# Building a Better Binder for Cytochrome c6, One Round at a Time

The surface to cover is a short stretch of helix flanked by loops. It offers greasy side chains, exposed backbone and a few positive charges. It belongs to cytochrome c6 from Synechococcaceae, a small heme protein that carries electrons in photosynthesis. The binder is a 94-residue minibinder.

Target sequence: MATPDLAVGSQIFKSNCMGCHMGGRNSIIAAKTLKLDALHEYLLDTPEAIISQVTNGKNAMPAFGRRLNSEQIESVAAYVLDQAEKDWPRNG

Starting binder sequence: PTLEERIYMFKSFENIFEMFKERGEKGLPNEVLVLMAKVLAEFPEDAVKVLNPNFIKEFKELVREKEKDPKFYDKYLKNDPRLKEQFKIVLKLQ

Computed backbone of the complex, before any changes:
């Protein structure tokens, strides 16, 4: 079983997600952030749930399943959870 | 946002735009188009330097189309003079 790669996840996030999700925010639906409390509230607090939403999209969020392979999607999902657990740090 | 963060925002916008085109959809969801227009209008010099000229051309065409759409105008532009100004800035890029 491949272990998700957080460095890969970070690059995928920067290249595809930053326009709407910089700092774990949500520029389209402000309350539906990627912060841990919002992930719990919207039932997006597992790798599987995030993988499904990234793969299939939802409303204004595009579906990435045809552009990103499964390992890339798994890695960005892991990156989102890792950042949410750390409260989206600003560190250098 | 830092310059690096602005570059990544622009890159993500290009990728998102291309994804919707590849699926044969009629451009962008309105909320996504509005967000993109706001960010491009906030950093117009950086947008011109960083974004693919073809993306800018196609995005401007979509913005013109949406300005003429009565439903879009009534929902997003009629009562938002700041967004009207932002659309004008976008349409002047390059």
């Amino acid at each position: 079983m491949a272990t998700p790669d957080l460095a890969v996840g970070s690059q995928i996030f920067k290249s595809n997600c930053m326009g709407c999700h910089m700092g774990g925010r949500n520029s389209i639906i402000a309350a539906k952030t990627l912060k841990l409390d919002a992930l719990h509230e919207y039932l997006l607090d597992t790798p599987e749930a995030i993988i499904s939403q990234v793969t299939n999209g939802k409303n204004a969020m595009p579906a990435f399943g045809r552009r990103l392979n499964s390992e890339q999607i798994e890695s960005v999902a892991a990156y989102v959870l890792d950042q949410a657990e750390k409260d989206w740090p600003r560190n250098g | 946002p830092t310059l690096e963060e602005r570059i990544y925002m622009f890159k993500s916008f290009e990728n998102i735009f291309e994804m919707f085109k590849e699926r044969g959809e009629k451009g962008l969801p309105n909320e996504v188009l509005v967000l993109m227009a706001k960010v491009l209008a906030e950093f117009p010099e950086d947008a011109v330097k960083v974004l693919n000229p073809n993306f800018i051309k196609e995005f401007k065409e979509l913005v013109r189309e949406k300005e003429k759409d009565p439903k879009f105008y009534d929902k997003y532009l009629k009562n938002d003079p700041r967004l009207k100004e932002q659309f004008k800035i976008v349409l002047k890029l390059q």

On the target, the helical part of the site runs from K14 to C20. Around it lie M22, S27 and I28, then the loop from A60 to F64, and finally R67 and R90. The binder lays its first helix across most of this. Its E5, Y8 and M9 sit near the target's K14, M18, G19 and M22, S12 and F13 meet N16 and G19, and I16, M19 and F20 gather around P62. The binder's E22 forms a salt bridge with the target's R67. Its second helix adds V32 against A60, and L35 against C20, S27 and I28.

Every structure and every binding outcome here is computed by a model, not measured in a laboratory. Each round applies one or more swaps to the running best, which at first is the starting design. Try guessing each result from the heading.

## Round 1: M19I, R23Q and F43Y

For binding to the target, M19I, R23Q and F43Y together are predicted to be beneficial, so all three are carried forward. Position 19, on the first helix, touches the target's P62, F64 and R67 before and after the swap. Q23 keeps the side-chain hydrogen bond that R23 makes to the backbone of A63. Position 43 is in a loop away from the target. One possible reason for the gain is that isoleucine is stiffer than methionine and gives up less freedom when held in place, but the three swaps are not separated.

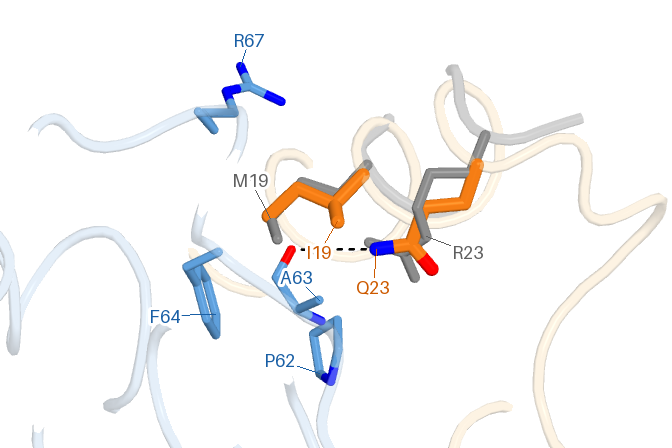
Close-up of M19I and R23Q beside the target's P62, A63, F64 and R67, with the old side chains gray, the new ones orange and the target's residues blue. Dashes in these pictures mark polar contacts in a single prediction; the discussion ignores those that don't recur across predictions.

## Round 2: N15K, F20Y, V32T and L35K

With N15K, F20Y, V32T and L35K, the binder is expected to bind far less tightly, and the running best stays as it is. In that design, N15 hydrogen-bonds to the backbone of the target's S15 and to R67, F20 rests on P62, V32 covers A60, and L35 fills a spot between C20, S27 and I28. The model cannot settle on a placement for the changed binder, so there are no new contacts to compare. Putting a charged lysine where L35 had greasy company is a plausible part of the cost.

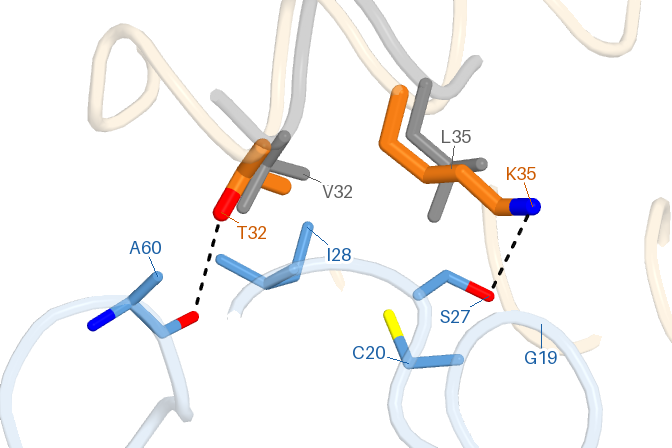
Close-up of V32T and L35K with the target's G19, C20, S27, I28 and A60.

## Round 3: E5D, N15Y and E31F

Let's talk about E5D, N15Y and E31F. Together they are predicted to hurt binding to the target badly, and none is kept. Before the swaps, E5 lies along the target's M18 and M22, N15 hydrogen-bonds to S15 and R67, and E31, on the second helix, rests against I28. Afterwards the model again finds no placement it trusts. Tyrosine is much larger than asparagine, so crowding at position 15 is one possibility, though the round cannot single out a culprit.

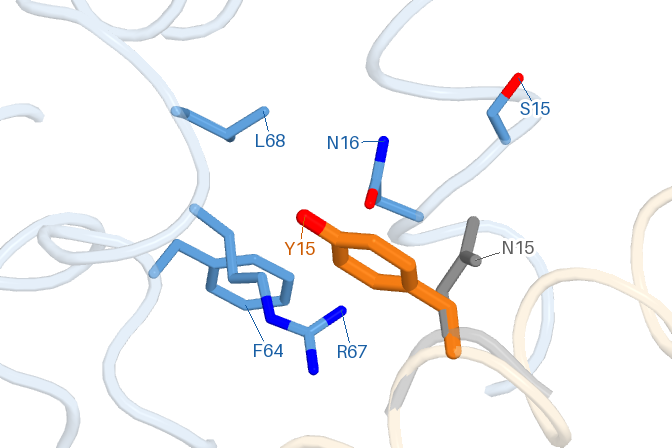
Close-up of N15Y with the target's S15, N16, F64, R67 and L68.

## Round 4: E5L, M9Q, I16L and F20Y

For binding to the target, the set E5L, M9Q, I16L and F20Y is predicted to be strongly detrimental, so the running best is unchanged. Much of the interface survives. L5 still touches M18 and M22, Q9 adds a hydrogen bond to the backbone of G19, and L16 reaches F64 as well as P62. The losses are at Y20, which no longer holds on to P62, and at Q23, whose hydrogen bond to A63 disappears. Giving up the greasy contact between F20 and P62 may be part of the price.

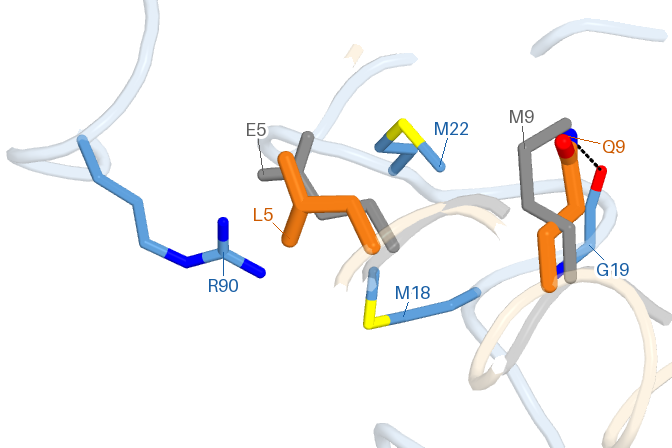
Close-up of E5L and M9Q with the target's M18, G19, M22 and R90.

## Round 5: P44A, E67L, D74N and Q86N

With P44A, E67L, D74N and Q86N, the binder is expected to bind more tightly, and all four join the running best. These positions are spread over the binder's third to sixth helices, and none has a steady contact with the target before or after. The contacts therefore don't explain the gain. An indirect effect through the binder's own fold is possible, but nothing here shows it, or which swap matters.

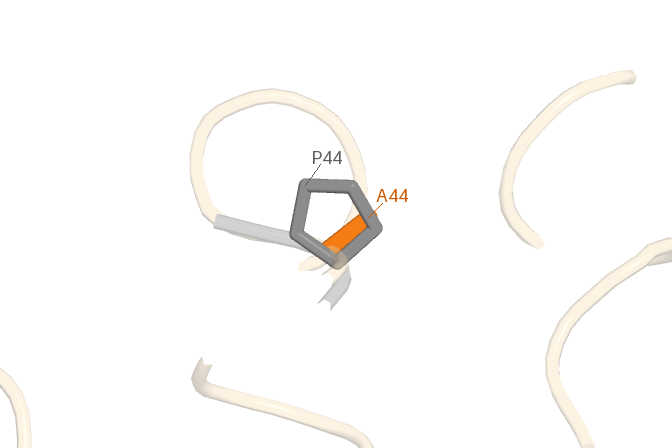
Close-up of P44A, where no target residue is close enough to be drawn.

## Round 6: P1E, N15E and I16H

Let's talk about P1E, N15E and I16H. The trio is predicted to hurt binding to the target severely, and it is dropped. On paper it looks promising: E1 still touches M22, E15 gains a salt bridge with the target's R67, and H16 stays on P62 while adding a hydrogen bond to the backbone of N16. Against that, N15's hydrogen bond to the backbone of S15 is gone, and so is a backbone-to-backbone hydrogen bond between the binder's S12 and the target's S15. Those losses may outweigh the new salt bridge, though the contacts alone don't settle it.

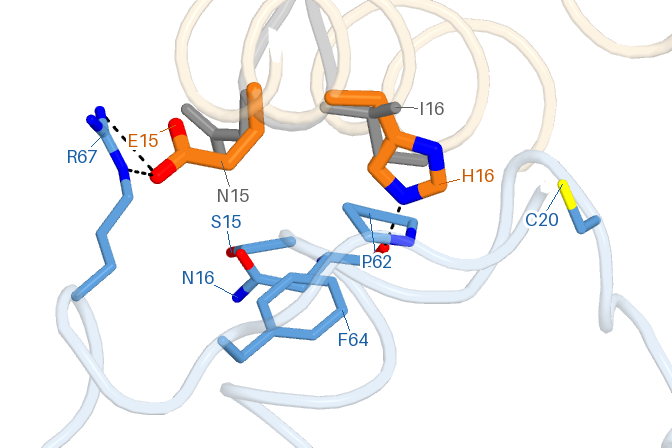
Close-up of N15E and I16H with the target's S15, N16, C20, P62, F64 and R67.

## Round 7: E5K, N15T, I19A and E31Y

For binding to the target, E5K, N15T, I19A and E31Y are together predicted to be highly detrimental, and the running best stands. K5 keeps its touch on M18 and M22, T15 keeps the hydrogen bond to the backbone of S15, and Y31 stays on I28. A19 is different: it still meets P62 but no longer reaches F64 or R67. Alanine is probably too small to fill the space isoleucine occupied, although three other swaps share the blame.

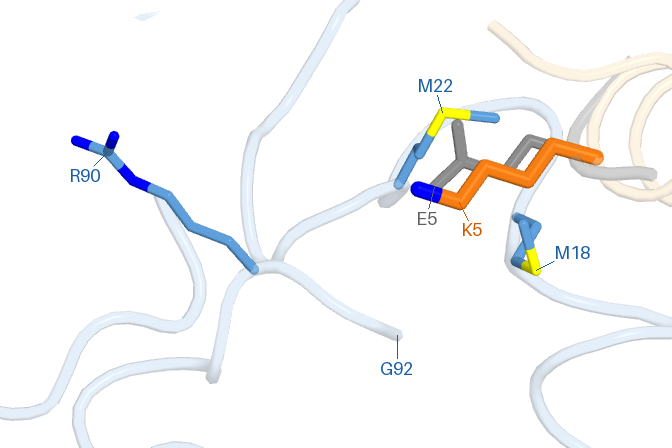
Close-up of E5K with the target's M18, M22, R90 and G92.

## Round 8: N15R, E18K and F20Y

With N15R, E18K and F20Y, the binder is expected to bind far less tightly, so nothing is carried forward. Y20 stays on P62 this time and gains a hydrogen bond to the backbone of A60. R15 trades the hydrogen bond to S15's backbone for one to N16. Both R15 and K18, however, now place positive charge close to the target's R67, which is also positive. That repulsion is a likely contributor to the loss.

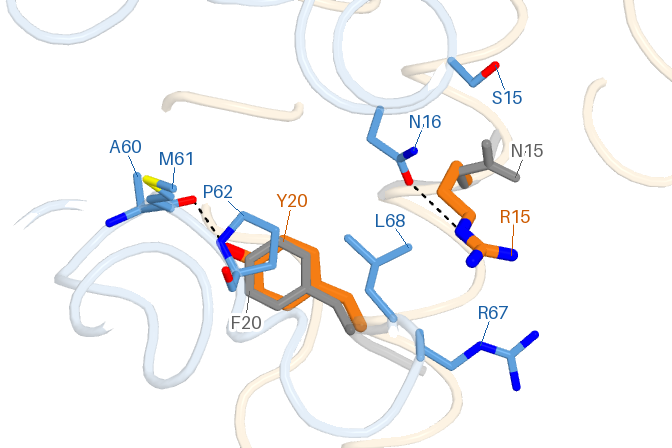
Close-up of N15R and F20Y with the target's S15, N16, A60, M61, P62, R67 and L68.

## Round 9: Y8F, S12N and E22K

Let's talk about Y8F, S12N and E22K. They are predicted to hurt binding to the target by a wide margin, and the running best remains. F8 lies against K14 and M18 just as Y8 does. N12 makes more hydrogen bonds than S12, reaching the backbone of K14, S15, C17, M18 and G19. At position 22, near the end of the first helix, a salt bridge with R67 turns into two positive charges facing each other. That reversal is the most obvious suspect, and the extra hydrogen bonds evidently don't make up the difference.

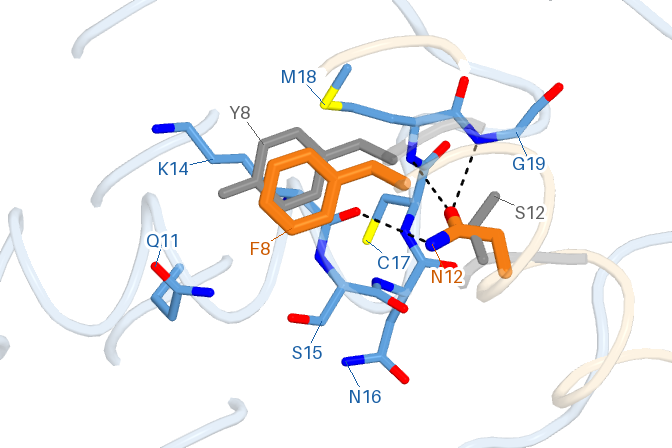
Close-up of Y8F and S12N with the target's Q11, K14, S15, N16, C17, M18 and G19.

## Round 10: M9R, S12D, E22Q and L35E

For binding to the target, M9R, S12D, E22Q and L35E are predicted to be very detrimental as a group, and none is kept. They alter four working contacts at once: M9 on G19 and M22, S12 on N16 and G19, E22's salt bridge with R67, and L35 among C20, S27 and I28. The model no longer finds a placement it can stand behind. A charged glutamate in place of L35 is a poor match for greasy surroundings, which may account for some of the loss.

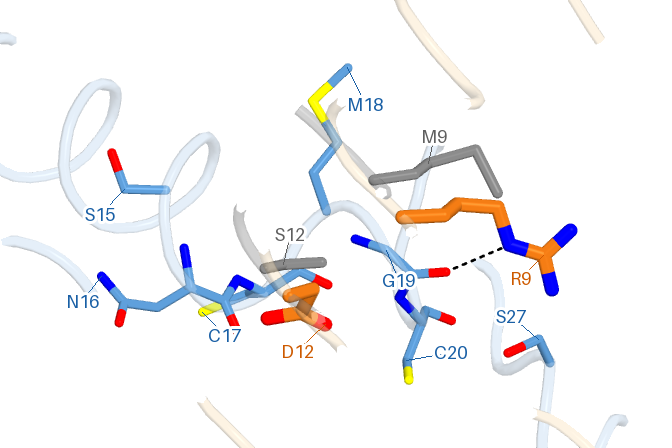
Close-up of M9R and S12D with the target's S15, N16, C17, M18, G19, C20 and S27.

## Round 11: I16N, E18Y, P29R and E31L

With I16N, E18Y, P29R and E31L, the binder is expected to bind less tightly, a plain loss that leaves the running best in place. R29, in the loop between the first two helices, keeps A60 and adds contact with N59, including a hydrogen bond to its backbone. L31 still covers I28, and Y18 only grazes R67, as E18 does. N16 gains a hydrogen bond to the backbone of the target's own N16 but gives up P62. Swapping a greasy side chain for a polar one beside that proline is a reasonable explanation, though not a proven one.

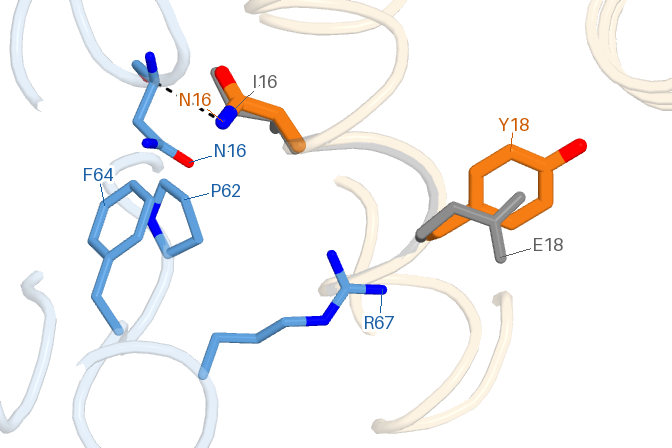
Close-up of I16N and E18Y with the target's N16, P62, F64 and R67.

## Round 12: Y8L and K11R

Let's talk about Y8L and K11R. The pair is predicted to hurt binding to the target, and the running best is kept. L8 stays against K14 and M18, so the visible change is elsewhere. K11 rests on the target's S15, while R11 only brushes it, and the backbone hydrogen bond between the binder's S12 and S15 is lost. The bulkier arginine may sit less comfortably here, but Y8L could matter too.

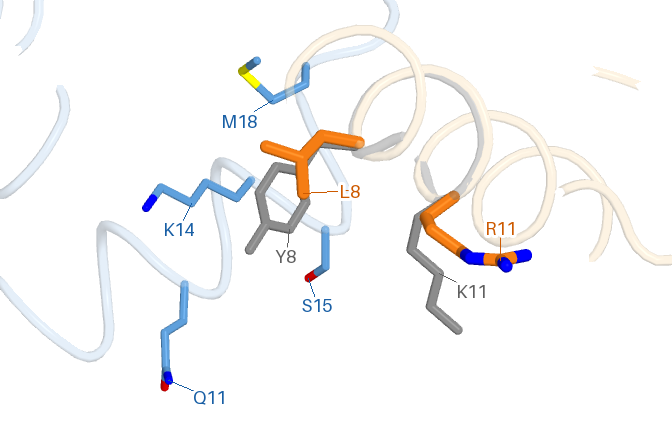
Close-up of Y8L and K11R with the target's Q11, K14, S15 and M18.

## Round 13: F13Y and E18Q

For binding to the target, F13Y with E18Q is predicted to be neutral, so the running best carries on without them. Y13 stays on G19 and adds a hydrogen bond to its backbone. Q18, like E18, makes only a light touch on R67. The new hydrogen bond brings no visible benefit, perhaps because the tyrosine's polar group must give up water to form it.

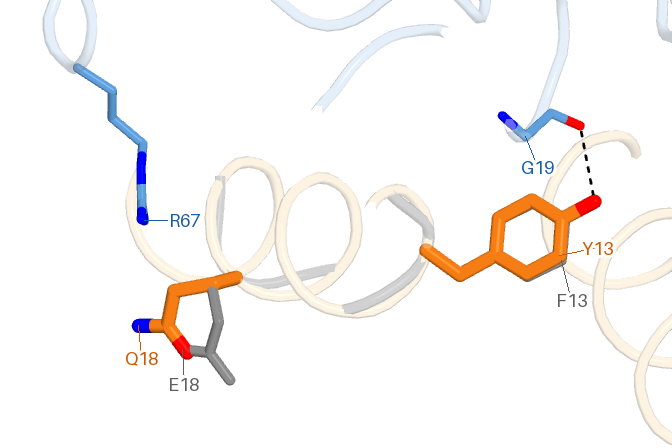
Close-up of F13Y and E18Q with the target's G19 and R67.

## Round 14: Y8D and M9T

With Y8D and M9T, the binder is expected to bind more tightly, and both swaps join the running best. D8 still lies against K14 and M18, while T9 keeps G19 but lets go of M22. On contact alone this looks like a small retreat. The likely compensation is charge: aspartate is negative and K14 is positive, so they should attract, even though the model shows no defined salt bridge. M9T may also contribute.

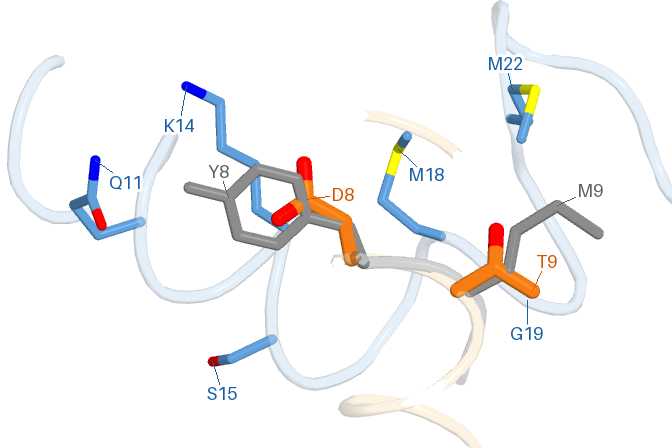
Close-up of Y8D and M9T with the target's Q11, K14, S15, M18, G19 and M22.

## Round 15: D8L, N15D and E31D

Let's talk about D8L, N15D and E31D. They are predicted to hurt binding to the target heavily, and the running best is untouched. D8 was beside K14 and M18, N15 held the backbone of S15, and E31 covered I28. With the swaps in, the model can't place the binder reliably. Removing the negative charge next to K14 fits the loss, but the other two swaps may be just as important.

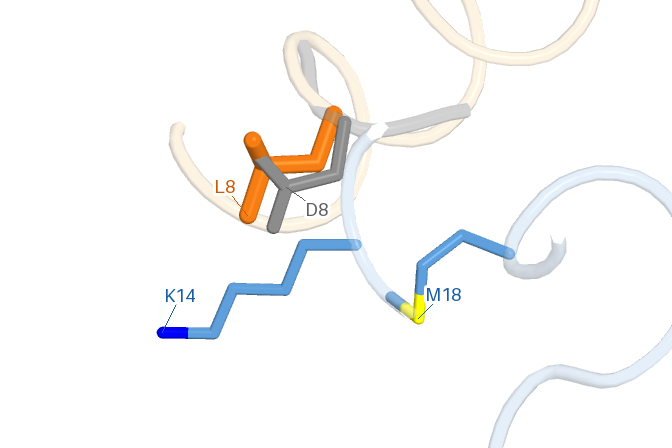
Close-up of D8L, with the variant laid onto the earlier design's pose, beside the target's K14 and M18.

## Round 16: F13L and I19Y

For binding to the target, F13L and I19Y are predicted to be severely detrimental together, and neither is kept. L13 still touches G19. Y19 stays with P62 and R67 but loses F64, and the binder's K11 drops its contact with S15. Tyrosine is larger and more polar than isoleucine, so it probably fits this greasy corner less well.

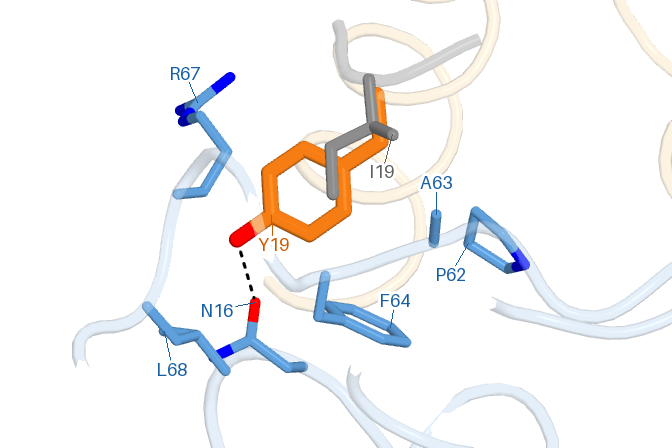
Close-up of I19Y with the target's N16, P62, A63, F64, R67 and L68.

## Round 17: P1E, N15K, N74S and L77F

With P1E, N15K, N74S and L77F, the binder is expected to bind less tightly, and the running best holds. E1 remains on M22, and positions 74 and 77, on the fifth helix, don't meet the target at all. K15 only skims S15, N16 and R67, where N15 had a hydrogen bond to the backbone of S15. Losing that bond is a plausible cost, with some doubt left by the other swaps.

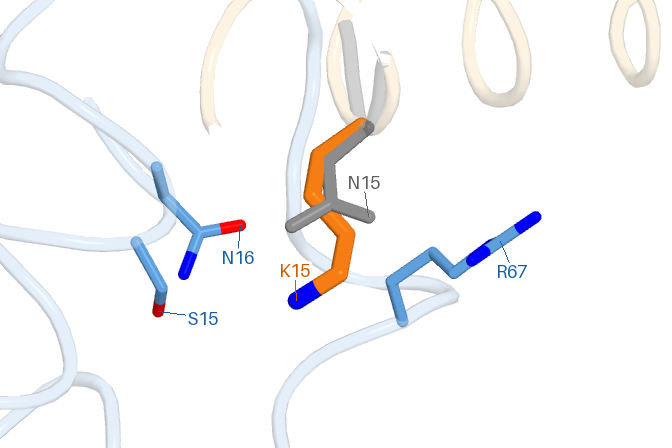
Close-up of N15K with the target's S15, N16 and R67.

## Round 18: E5A, F20L, E31D and L35K

Let's talk about E5A, F20L, E31D and L35K. The set is predicted to hurt binding to the target greatly, and it goes no further. A5 keeps M22 but loses M18, L20 stays on P62, and D31 stays on I28. K35 hydrogen-bonds to S27 but abandons C20 and I28. One new hydrogen bond probably can't repay a lysine for leaving greasy surroundings, though the round doesn't isolate that swap.

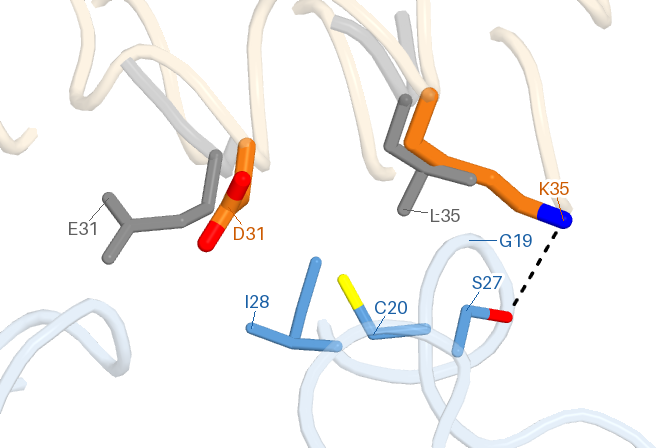
Close-up of E31D and L35K with the target's G19, C20, S27 and I28.

## Round 19: S12L, F13V, E18D and F20H

For binding to the target, S12L, F13V, E18D and F20H are predicted to be profoundly detrimental, and the running best is unchanged. S12 had been hydrogen-bonding to the backbone of G19 and resting on N16, F13 had been on G19, and F20 on P62. The changed binder has no placement the model trusts. Leucine can't make the side-chain hydrogen bond that serine does, which is one plausible cost among several.

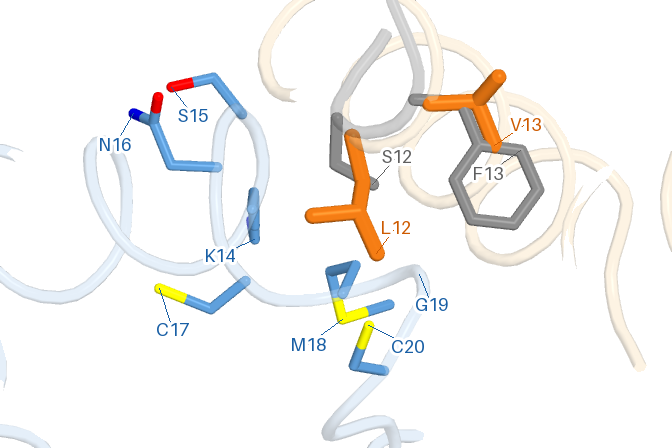
Close-up of S12L and F13V, with the variant laid onto the earlier design's pose, beside the target's K14, S15, N16, C17, M18, G19 and C20.

## What this target wants from a binder

The overall best design is the one from round 14. It carries M19I, R23Q, F43Y, P44A, E67L, D74N, Q86N, Y8D and M9T, and is predicted to bind far more tightly than the starting design.

Final binder sequence: PTLEERIDTFKSFENIFEIFKEQGEKGLPNEVLVLMAKVLAEYAEDAVKVLNPNFIKEFKELVREKLKDPKFYNKYLKNDPRLKENFKIVLKLQ

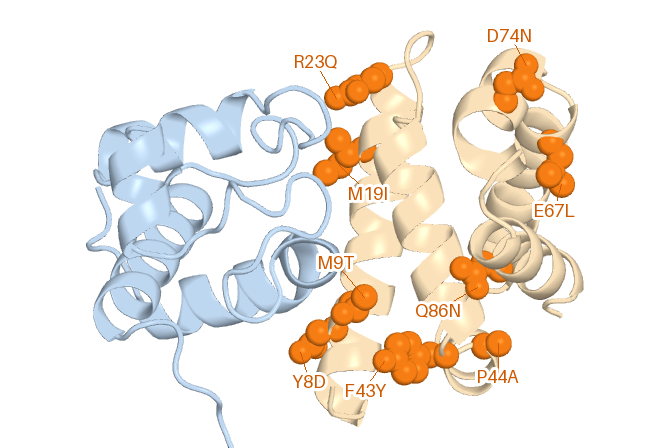
The whole final complex, with the target pale blue, the binder pale orange and the side chains that differ from the start shown as orange spheres.

The predictions favor a greasy cluster on the binder's first helix around the target's P62. Isoleucine at 16 and 19 and phenylalanine at 20 fill it. Every set that alters one of these residues in the running best loses, including F20Y in three different combinations. At 19, both a smaller and a larger side chain lose contact with F64. On the second helix, L35 suits the spot between C20, S27 and I28, and all three sets that put a charge there fail.

Charge matters at the edges. Near R67, the predictions favor keeping glutamate at 22 and avoiding added positive charge at 15, 18 and 22. At 18 itself, the neutral glutamine costs nothing visible. Near K14, aspartate at 8 appears in a winning pair, while leucine and phenylalanine appear only in losing sets.

Small polar side chains suit the exposed backbone. S12 reaches G19 and N15 reaches S15, and no replacement tried at either position belongs to a winning set. Even N15E, with its salt bridge to R67, and N15T, which keeps the hydrogen bond, come in losing company. Threonine at 9 is favored only as part of its pair. Position 13 seems to tolerate tyrosine, but smaller greasy residues there occur only in failed sets.

Two cautions remain. Most swaps arrive in groups, so these are patterns, not isolated effects. And a longer list of contacts doesn't guarantee a better prediction: several losing sets gain hydrogen bonds, while one winning set touches nothing on the target. The predictions favor keeping the greasy core and the matched charges first, and treating extra contacts as a bonus.